# A minibinder against a thioredoxin domain-containing protein from Aeromicrobium

Target sequence: MACALLLSGCAGAESGDASAGVTILRPSEREVLHGVEGKSLDGAPVDLDSYRGKVVVVNWWGSWCAPCRKEAPVFARVSDEAPSDVAFIGLLARDSPAAARAFNERFGVRYPTLVDRDSRLALRFSQVLPVQAVPGTWVLDTRGRLAARIASAEVTPTLLRDVVDEVRGS

Starting binder sequence: METIELKIRKEKFKDDDEIKAFFNKLLRIMLKMRRQNEREGKPMGIMTLTAREVTEGGVVYMVFEIIKEESHHQ

In silico complex, binder last:
Amino acid sequence: MACALLLSGCAGAESGDASAGVTILRPSEREVLHGVEGKSLDGAPVDLDSYRGKVVVVNWWGSWCAPCRKEAPVFARVSDEAPSDVAFIGLLARDSPAAARAFNERFGVRYPTLVDRDSRLALRFSQVLPVQAVPGTWVLDTRGRLAARIASAEVTPTLLRDVVDEVRGS
Amino acid sequence: METIELKIRKEKFKDDDEIKAFFNKLLRIMLKMRRQNEREGKPMGIMTLTAREVTEGGVVYMVFEIIKEESHHQ
Repeated sequence: MACALLLSGCAGAESGDASAGVTILRPSEREVLHGVEGKSLDGAPVDLDSYRGKVVVVNWWGSWCAPCRKEAPVFARVSDEAPSDVAFIGLLARDSPAAARAFNERFGVRYPTLVDRDSRLALRFSQVLPVQAVPGTWVLDTRGRLAARIASAEVTPTLLRDVVDEVRGS
Repeated sequence: METIELKIRKEKFKDDDEIKAFFNKLLRIMLKMRRQNEREGKPMGIMTLTAREVTEGGVVYMVFEIIKEESHHQ
């Protein structure tokens, strides 16, 4: 006799609440994240150390994540319109490369996404500025230092641009 | 540690988009405060804006906080 308990994606605890959090560190509190590298969805190497001189937006997401799908048009638009000294990188949470490629194609996301099957890279960021669940966003300054975190279910273009601009000006 | 708190009945907002717009306004206020402190040579520290839902006495509120934490000297 099988007890039919719904083993639905209780990972949905990170879904859709109106709660949000934005944290910004002053430069003296910032830490350089060394050795953050991996492979993109297409197998190309991506190394965050090569992004020195640019503000880097790291978006932690998965195709299975409903709030991530709502945010995707925002990240696609803001990244397409960003100045040349701002770069975007996706960080894939427990998802197949095929599903991630389909997601990026659907929403017009053009920047590389790092595959993070074991969440090793996400933990590097979260140990410094915690994000408990997708979606989450970290912003690195031009020296590769972790400068801001957006722990929000849904990010607006205005919010994202304002945080990026604050990091750029600091 | 300084905290500015706003507690508003959720029913005062038309929808989630209005809540997001209000959050964005608060973010801009926080960023202005951060820049003002920098211009005055004050410690900027760590600044955090949060929003959460709270139910008290059957009434649902949105609680917004701007939290300023003092930095330690190096």

The site combined an exposed target strand, roughly Ala20 to Leu25, with a neighbouring helix bearing Leu159, Asp162 and Glu166. The 74-residue binder paired its second strand with the target strand through backbone hydrogen bonds, while its first helix lay across both elements. All structures and effects on binding described here are computed estimates, and none was measured. Each round applied mutations to the baseline, the best design up to that point.

## The paired strand and the first helix

The first round put phenylalanine in place of binder Leu49, and the predicted interface was worse than the baseline's. The backbone hydrogen bond to target Val22 survived, but the ring added no contact. Elsewhere, binder Arg34 stopped packing against target Glu166, and binder Ser71 lost its hydrogen bond to target Glu29. The extra bulk may have disturbed the fit.

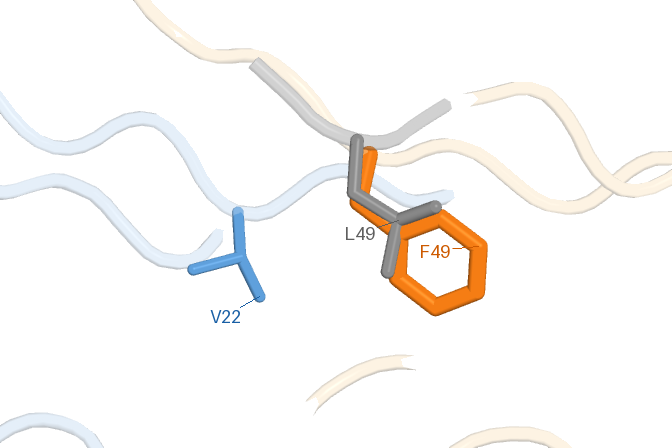
Phenylalanine in place of binder Leu49 near target Val22, with the old side chain gray, the new one orange and target residues blue. The close-ups each come from a single predicted structure, whose polar contacts are dashed; the discussion ignores those that don't recur across predictions.

With tyrosine in place of binder Arg28, the modelled complex suggested much looser binding. Arginine had packed against target Asp162 and formed a salt bridge with it. Tyrosine, which cannot offer that carboxylate a positive charge, made no lasting contact with the target.

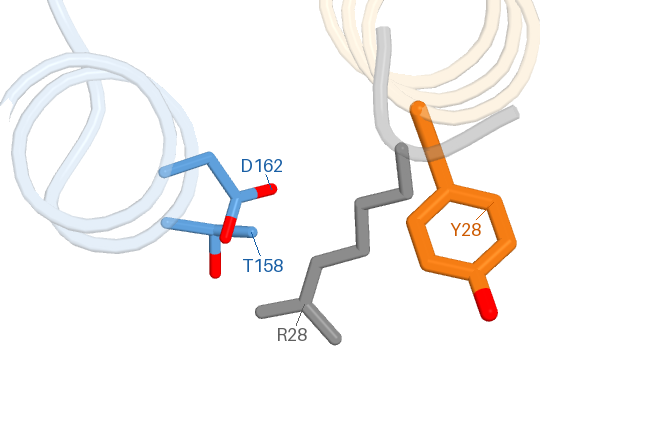
Tyrosine in place of binder Arg28, with target Thr158 and Asp162.

When isoleucine replaced binder Leu31 and valine replaced Met44, binding was predicted to strengthen, and this design became the baseline. Leu31 had rested on target Asp162 and Glu166; in the shifted pose, Ile31 met target Ile24 and Glu166, gaining a hydrophobic partner. Val44 only grazed target Arg26, against which methionine had packed. Binder Asn24 and Thr48 gained packing on target Leu159 and Thr23, respectively, although binder Ala51 lost its backbone bond to target Ala20. Neither mutation could be credited alone.

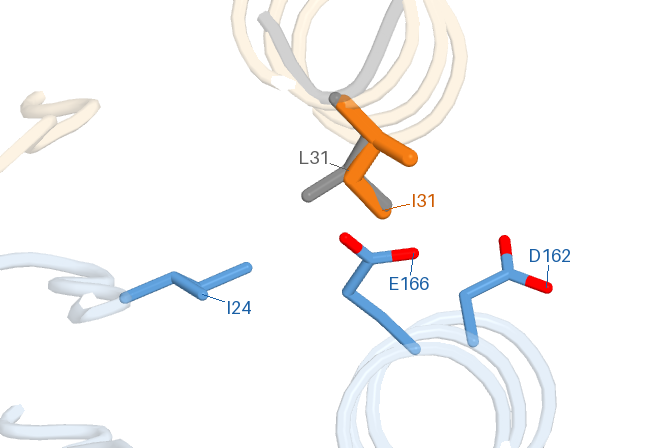
Isoleucine in place of binder Leu31, with the old binder laid onto the new pose and target Ile24, Asp162 and Glu166 drawn.

## The margins and the target helix

With tyrosine in place of binder Glu56, the binder was expected to bind less tightly. Glutamate had made no steady target contact, and tyrosine merely brushed target Gly12. The pose moved and some packing was gained elsewhere, so the contacts did not explain the decline.

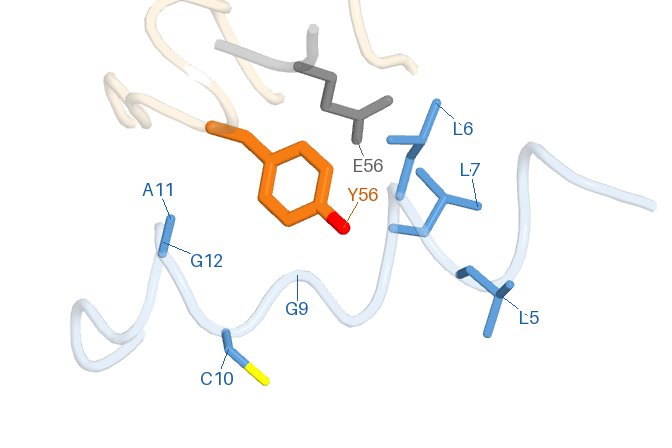
Tyrosine in place of binder Glu56, with target residues from Leu5 to Gly12.

Histidine in place of binder Arg28 gave a far worse predicted interface. It packed on target Thr158 and hydrogen-bonded to Asp162, but the salt bridge was gone. The pose shifted, and binder Lys42 and Gly45 lost hydrogen bonds to target Arg26. Histidine is shorter than arginine and mostly neutral, so this result and the tyrosine one together implied a need for a long, positive side chain.

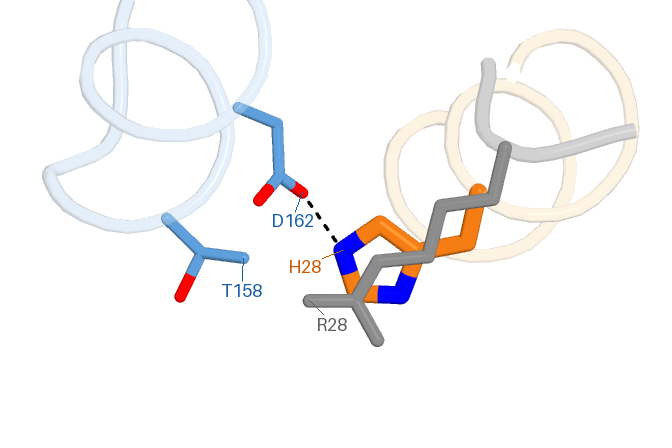
Histidine in place of binder Arg28, with target Thr158 and Asp162.

Modelling suggested that glutamate in place of binder Ile67, on the third strand, greatly loosened binding. Isoleucine had packed on target Ala18, whereas glutamate found no stable partner. The binder moved, breaking the backbone bond between its Gly45 and target Arg26. A charge was probably a poor substitute for a hydrophobic side chain that may also have supported the binder's fold.

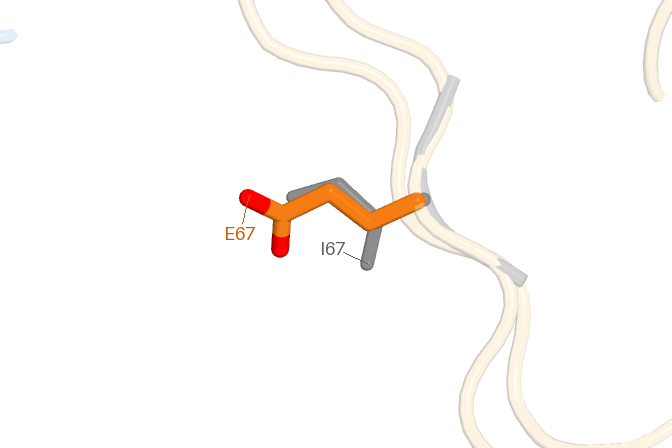
Glutamate in place of binder Ile67, with the old binder laid onto the new pose and no target residue close enough to draw.

When arginine took the place of binder Asn24, binding was predicted to weaken sharply. Asparagine had hydrogen-bonded to target Thr156 and packed on Thr158 and Leu159. Arginine kept only the Thr158 contact and formed a salt bridge with Asp162, while binder Lys20 lost its packing on target Thr156. The long side chain may have crowded a region where binder Arg28 already served Asp162.

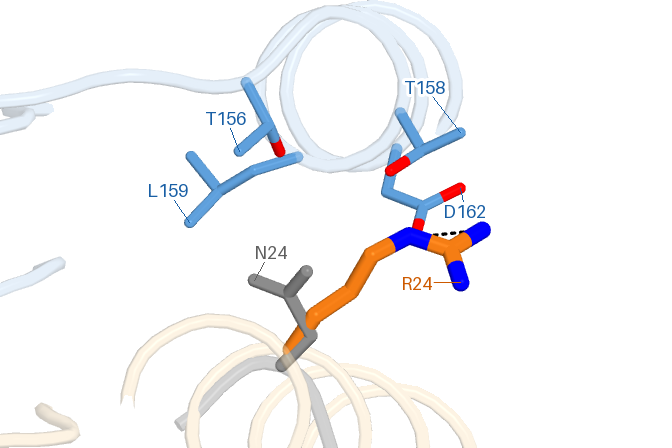
Arginine in place of binder Asn24, with target Thr156, Thr158, Leu159 and Asp162.

## Along the strand edge

With tyrosine in place of binder Leu49 and phenylalanine in place of Ile67, the binder was expected to bind far less tightly. The original residues had supplied a backbone bond to target Val22 and packing on target Ala18, respectively. The mutant could not be placed with confidence, leaving its contacts unknown. Two added rings may have been too bulky, but their effects could not be separated.

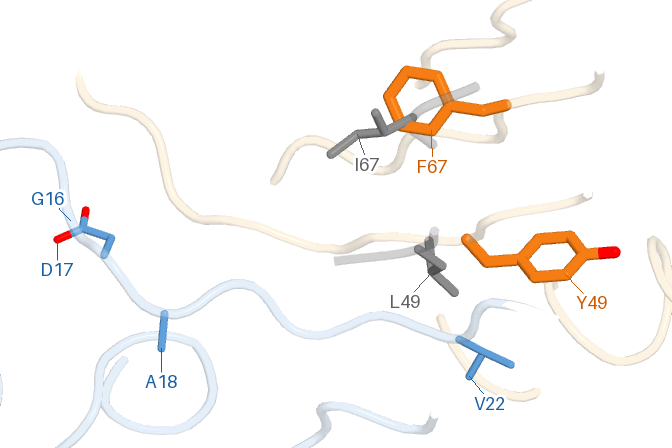
Tyrosine and phenylalanine in place of binder Leu49 and Ile67, with target Gly16, Asp17, Ala18 and Val22.

Isoleucine in place of binder Leu6, together with serine in place of Gly45, left the predicted interface about equal to the baseline's, and neither was kept. Position 6 had no steady target contact in either form. Ser45 retained the backbone bond to target Arg26 and added packing on Glu29, while binder Ser71 lost a hydrogen bond to target Arg26.

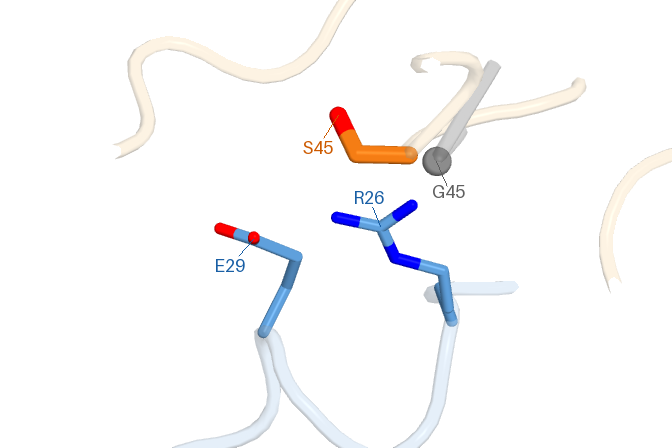
Serine in place of binder Gly45, with target Arg26 and Glu29.

The model suggested that alanine in place of binder Met47, combined with isoleucine in place of Val59, loosened binding. Position 47 kept its backbone bond to target Ile24, and position 59 remained out of contact. In the altered pose, binder Phe23 and Ala51 gained contacts with target Ala20, but binder Lys42 and Gly45 lost their bonds to target Arg26. One end of the pairing thus seemed to gain at the other's expense.

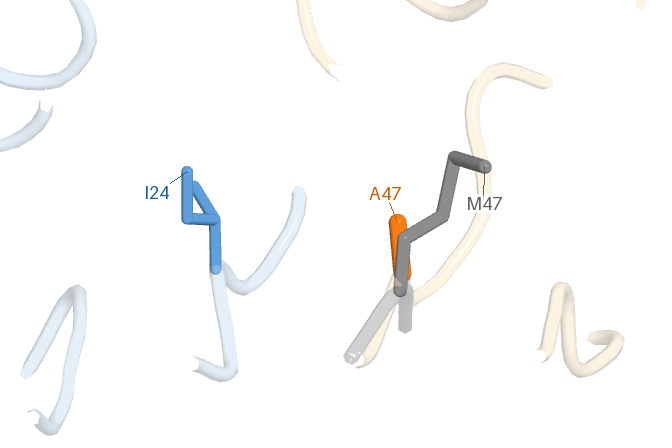
Alanine in place of binder Met47, with target Ile24.

When alanine alone replaced binder Gly45, binding was predicted to strengthen, and the mutation entered the baseline. Ala45 preserved the backbone bond to target Arg26 and added packing on Glu29. Binder Val44 gained a hydrogen bond to target Arg26 as binder Ser71 lost one. A methyl group may have filled a small space and restrained the flexible backbone. Serine had made the same contacts without benefit, however, so its hydroxyl or the accompanying Leu6 mutation may have offset the gain.

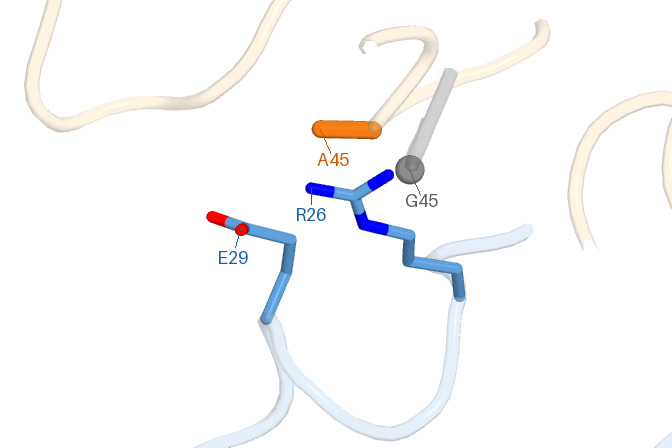
Alanine in place of binder Gly45, with target Arg26 and Glu29.

With alanine in place of binder Asn24 and serine in place of Met47, the binder was expected to bind more tightly, and both were carried forward. Asparagine had packed on target Thr158 in the baseline, whereas alanine only skimmed Thr156 and Leu159. Ser47 maintained the backbone bond to target Ile24. Binder Ile31 gained packing on target Asp162, and binder Glu38 formed a salt bridge with target Arg26, although binder Lys42 and Val44 lost their bonds to that arginine. Smaller side chains may have let the helix settle better, but neither mutation was tested alone.

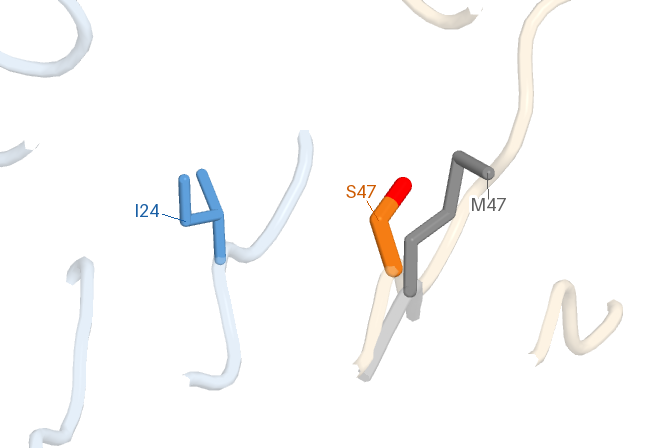
Serine in place of binder Met47, with target Ile24.

## Around target Leu25 and Arg26

Lysine in place of binder Ile46 gave a worse predicted interface. Isoleucine had packed on target Leu25, and lysine reached both Leu25 and Thr23. However, the pose shifted, binder Phe23 and Arg28 lost packing on target Ala20 and Asp162, and the salt bridge from binder Glu38 to target Arg26 broke. A branched hydrophobic residue probably suited both the strand and the opposing leucine better than a flexible, charged one.

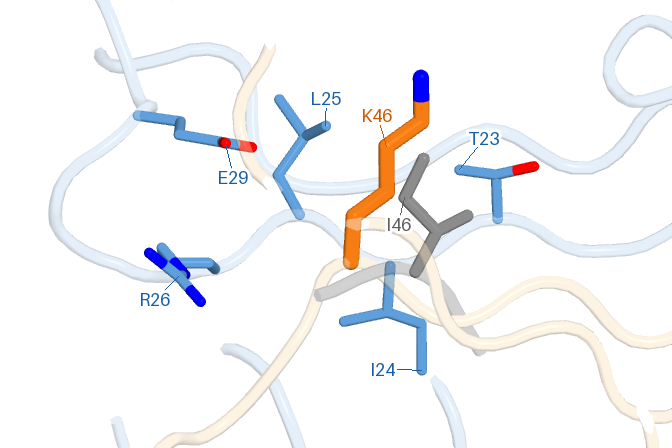
Lysine in place of binder Ile46, with target Thr23 to Arg26 and Glu29.

The modelled complex indicated that arginine in place of binder Ala45 loosened binding. Arginine kept alanine's contacts with target Arg26 and Glu29 and added a salt bridge to Glu29, but binder Ser71 lost its hydrogen bond to that glutamate. An exposed salt bridge competes with water and may not have repaid the displacement of an existing partner.

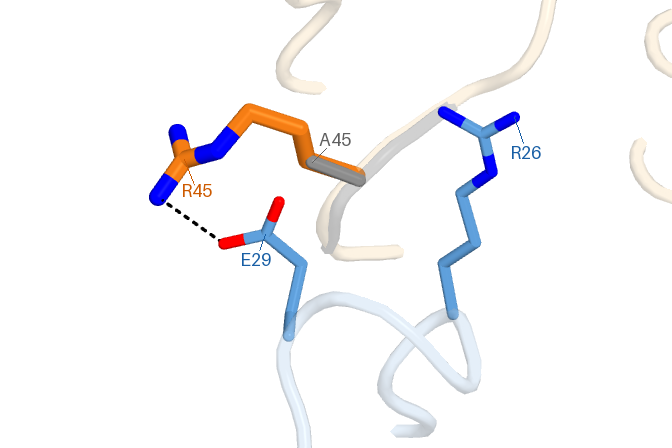
Arginine in place of binder Ala45, with target Arg26 and Glu29.

When arginine replaced binder Lys32 and lysine replaced Ile46, binding was predicted to weaken greatly. Position 32 made no steady target contact before or after, and Lys46 again added target Thr23 to the Leu25 contact. In a shifted pose, binder Arg34 bonded to the backbone of target Ile24 and Leu25. Binder Glu38 and Pro43, however, parted from target Arg26, and binder Phe23 left target Ala20.

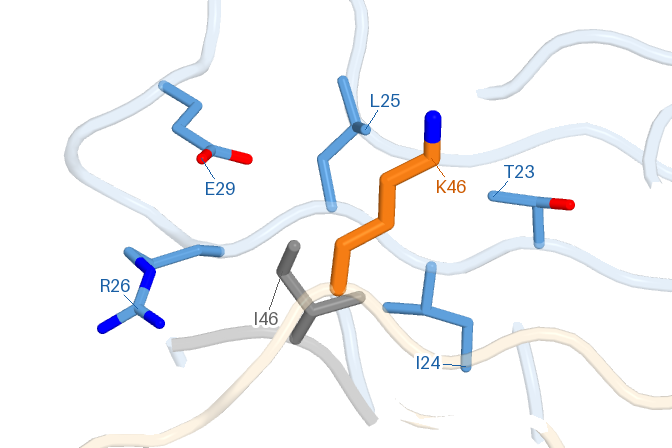
Lysine in place of binder Ile46 in the Arg32 variant, with target Thr23 to Arg26 and Glu29.

With lysine in place of binder Ile46 and valine in place of Ile67, the binder was expected to bind much less tightly. Lys46 packed on target Thr23 and Leu25, and the same three contacts disappeared as with lysine alone. Position 67 had no steady target contact in this baseline or in the mutant, so the contacts did not account for the steeper decline.

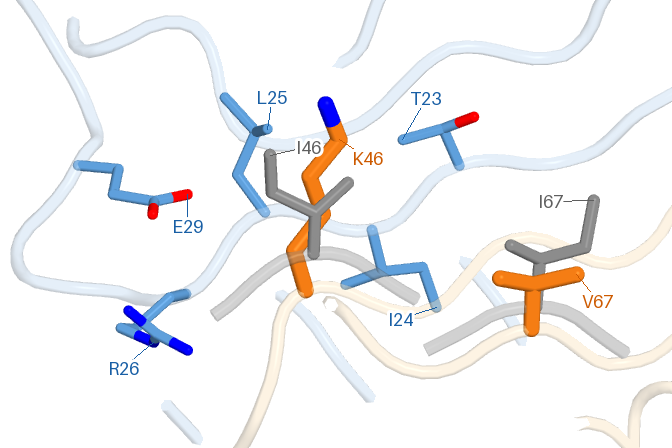
Lysine and valine in place of binder Ile46 and Ile67, with target Thr23 to Arg26 and Glu29.

## The first helix away from the contact face

Alanine in place of binder Ile29 left the predicted interface roughly equal to the baseline's and was not adopted. Neither side chain steadily touched the target, which probably explained the tolerance. Binder Ile31 gained packing on target Ile24, while binder Arg28 lost its packing on target Asp162.

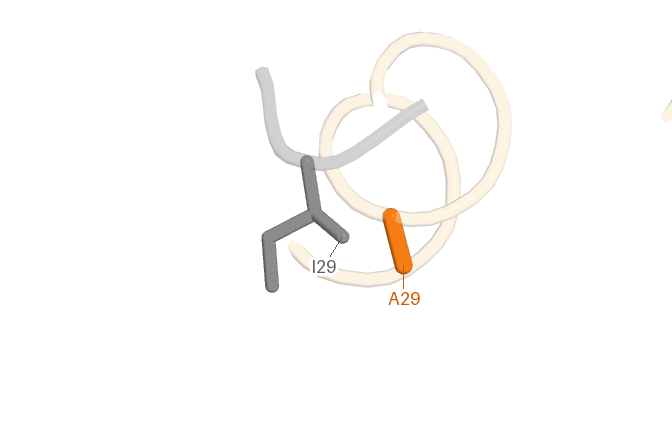
Alanine in place of binder Ile29, with no target residue close enough to draw.

## The interface as a whole

The best design came from the twelfth round and carried Ala24, Ile31, Val44, Ala45 and Ser47. It was confidently modelled and predicted to bind far better than the starting binder.

Final binder sequence: METIELKIRKEKFKDDDEIKAFFAKLLRIMIKMRRQNEREGKPVAISTLTAREVTEGGVVYMVFEIIKEESHHQ

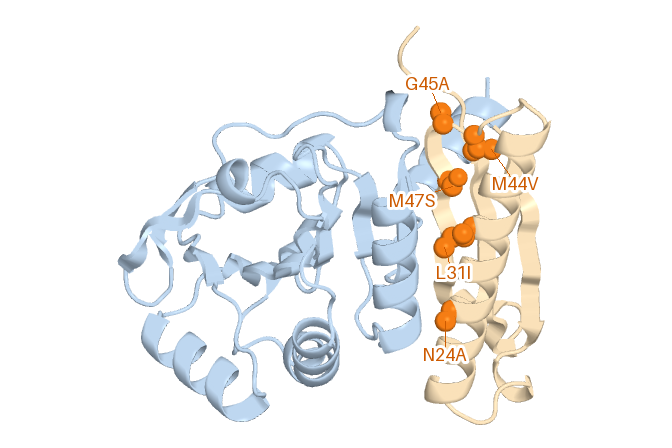
The final complex, with the target pale blue, the binder pale orange and side chains that differ from the start as orange spheres.

The predictions favored a binder that extended the target's sheet, with binder positions 45, 47, 49 and 51 forming backbone bonds to target Arg26, Ile24, Val22 and Ala20. Along this strand they preferred a small alanine at 45, a hydrophobic isoleucine at 46 against target Leu25, and leucine at 49. On the helix, binder Phe23, Leu27 and Met30 covered the hydrophobic patch of target Val22, Ile24 and Leu159. Ile31 and Val44 were favored as a pair, as were the small Ala24 and Ser47.

Around this centre, binder Lys20, Arg28, Arg34 and Arg35 met target Glu154, Asp162 and Glu166, while binder Glu38 met target Arg26. Of these binder residues only Arg28 was varied, and both replacements were strongly disfavored. The predictions also argued against aromatic rings at binder positions 49 and 56, lysine at 46, glutamate at 67, and arginine at 24 or 45, even though each of those arginines made a new salt bridge.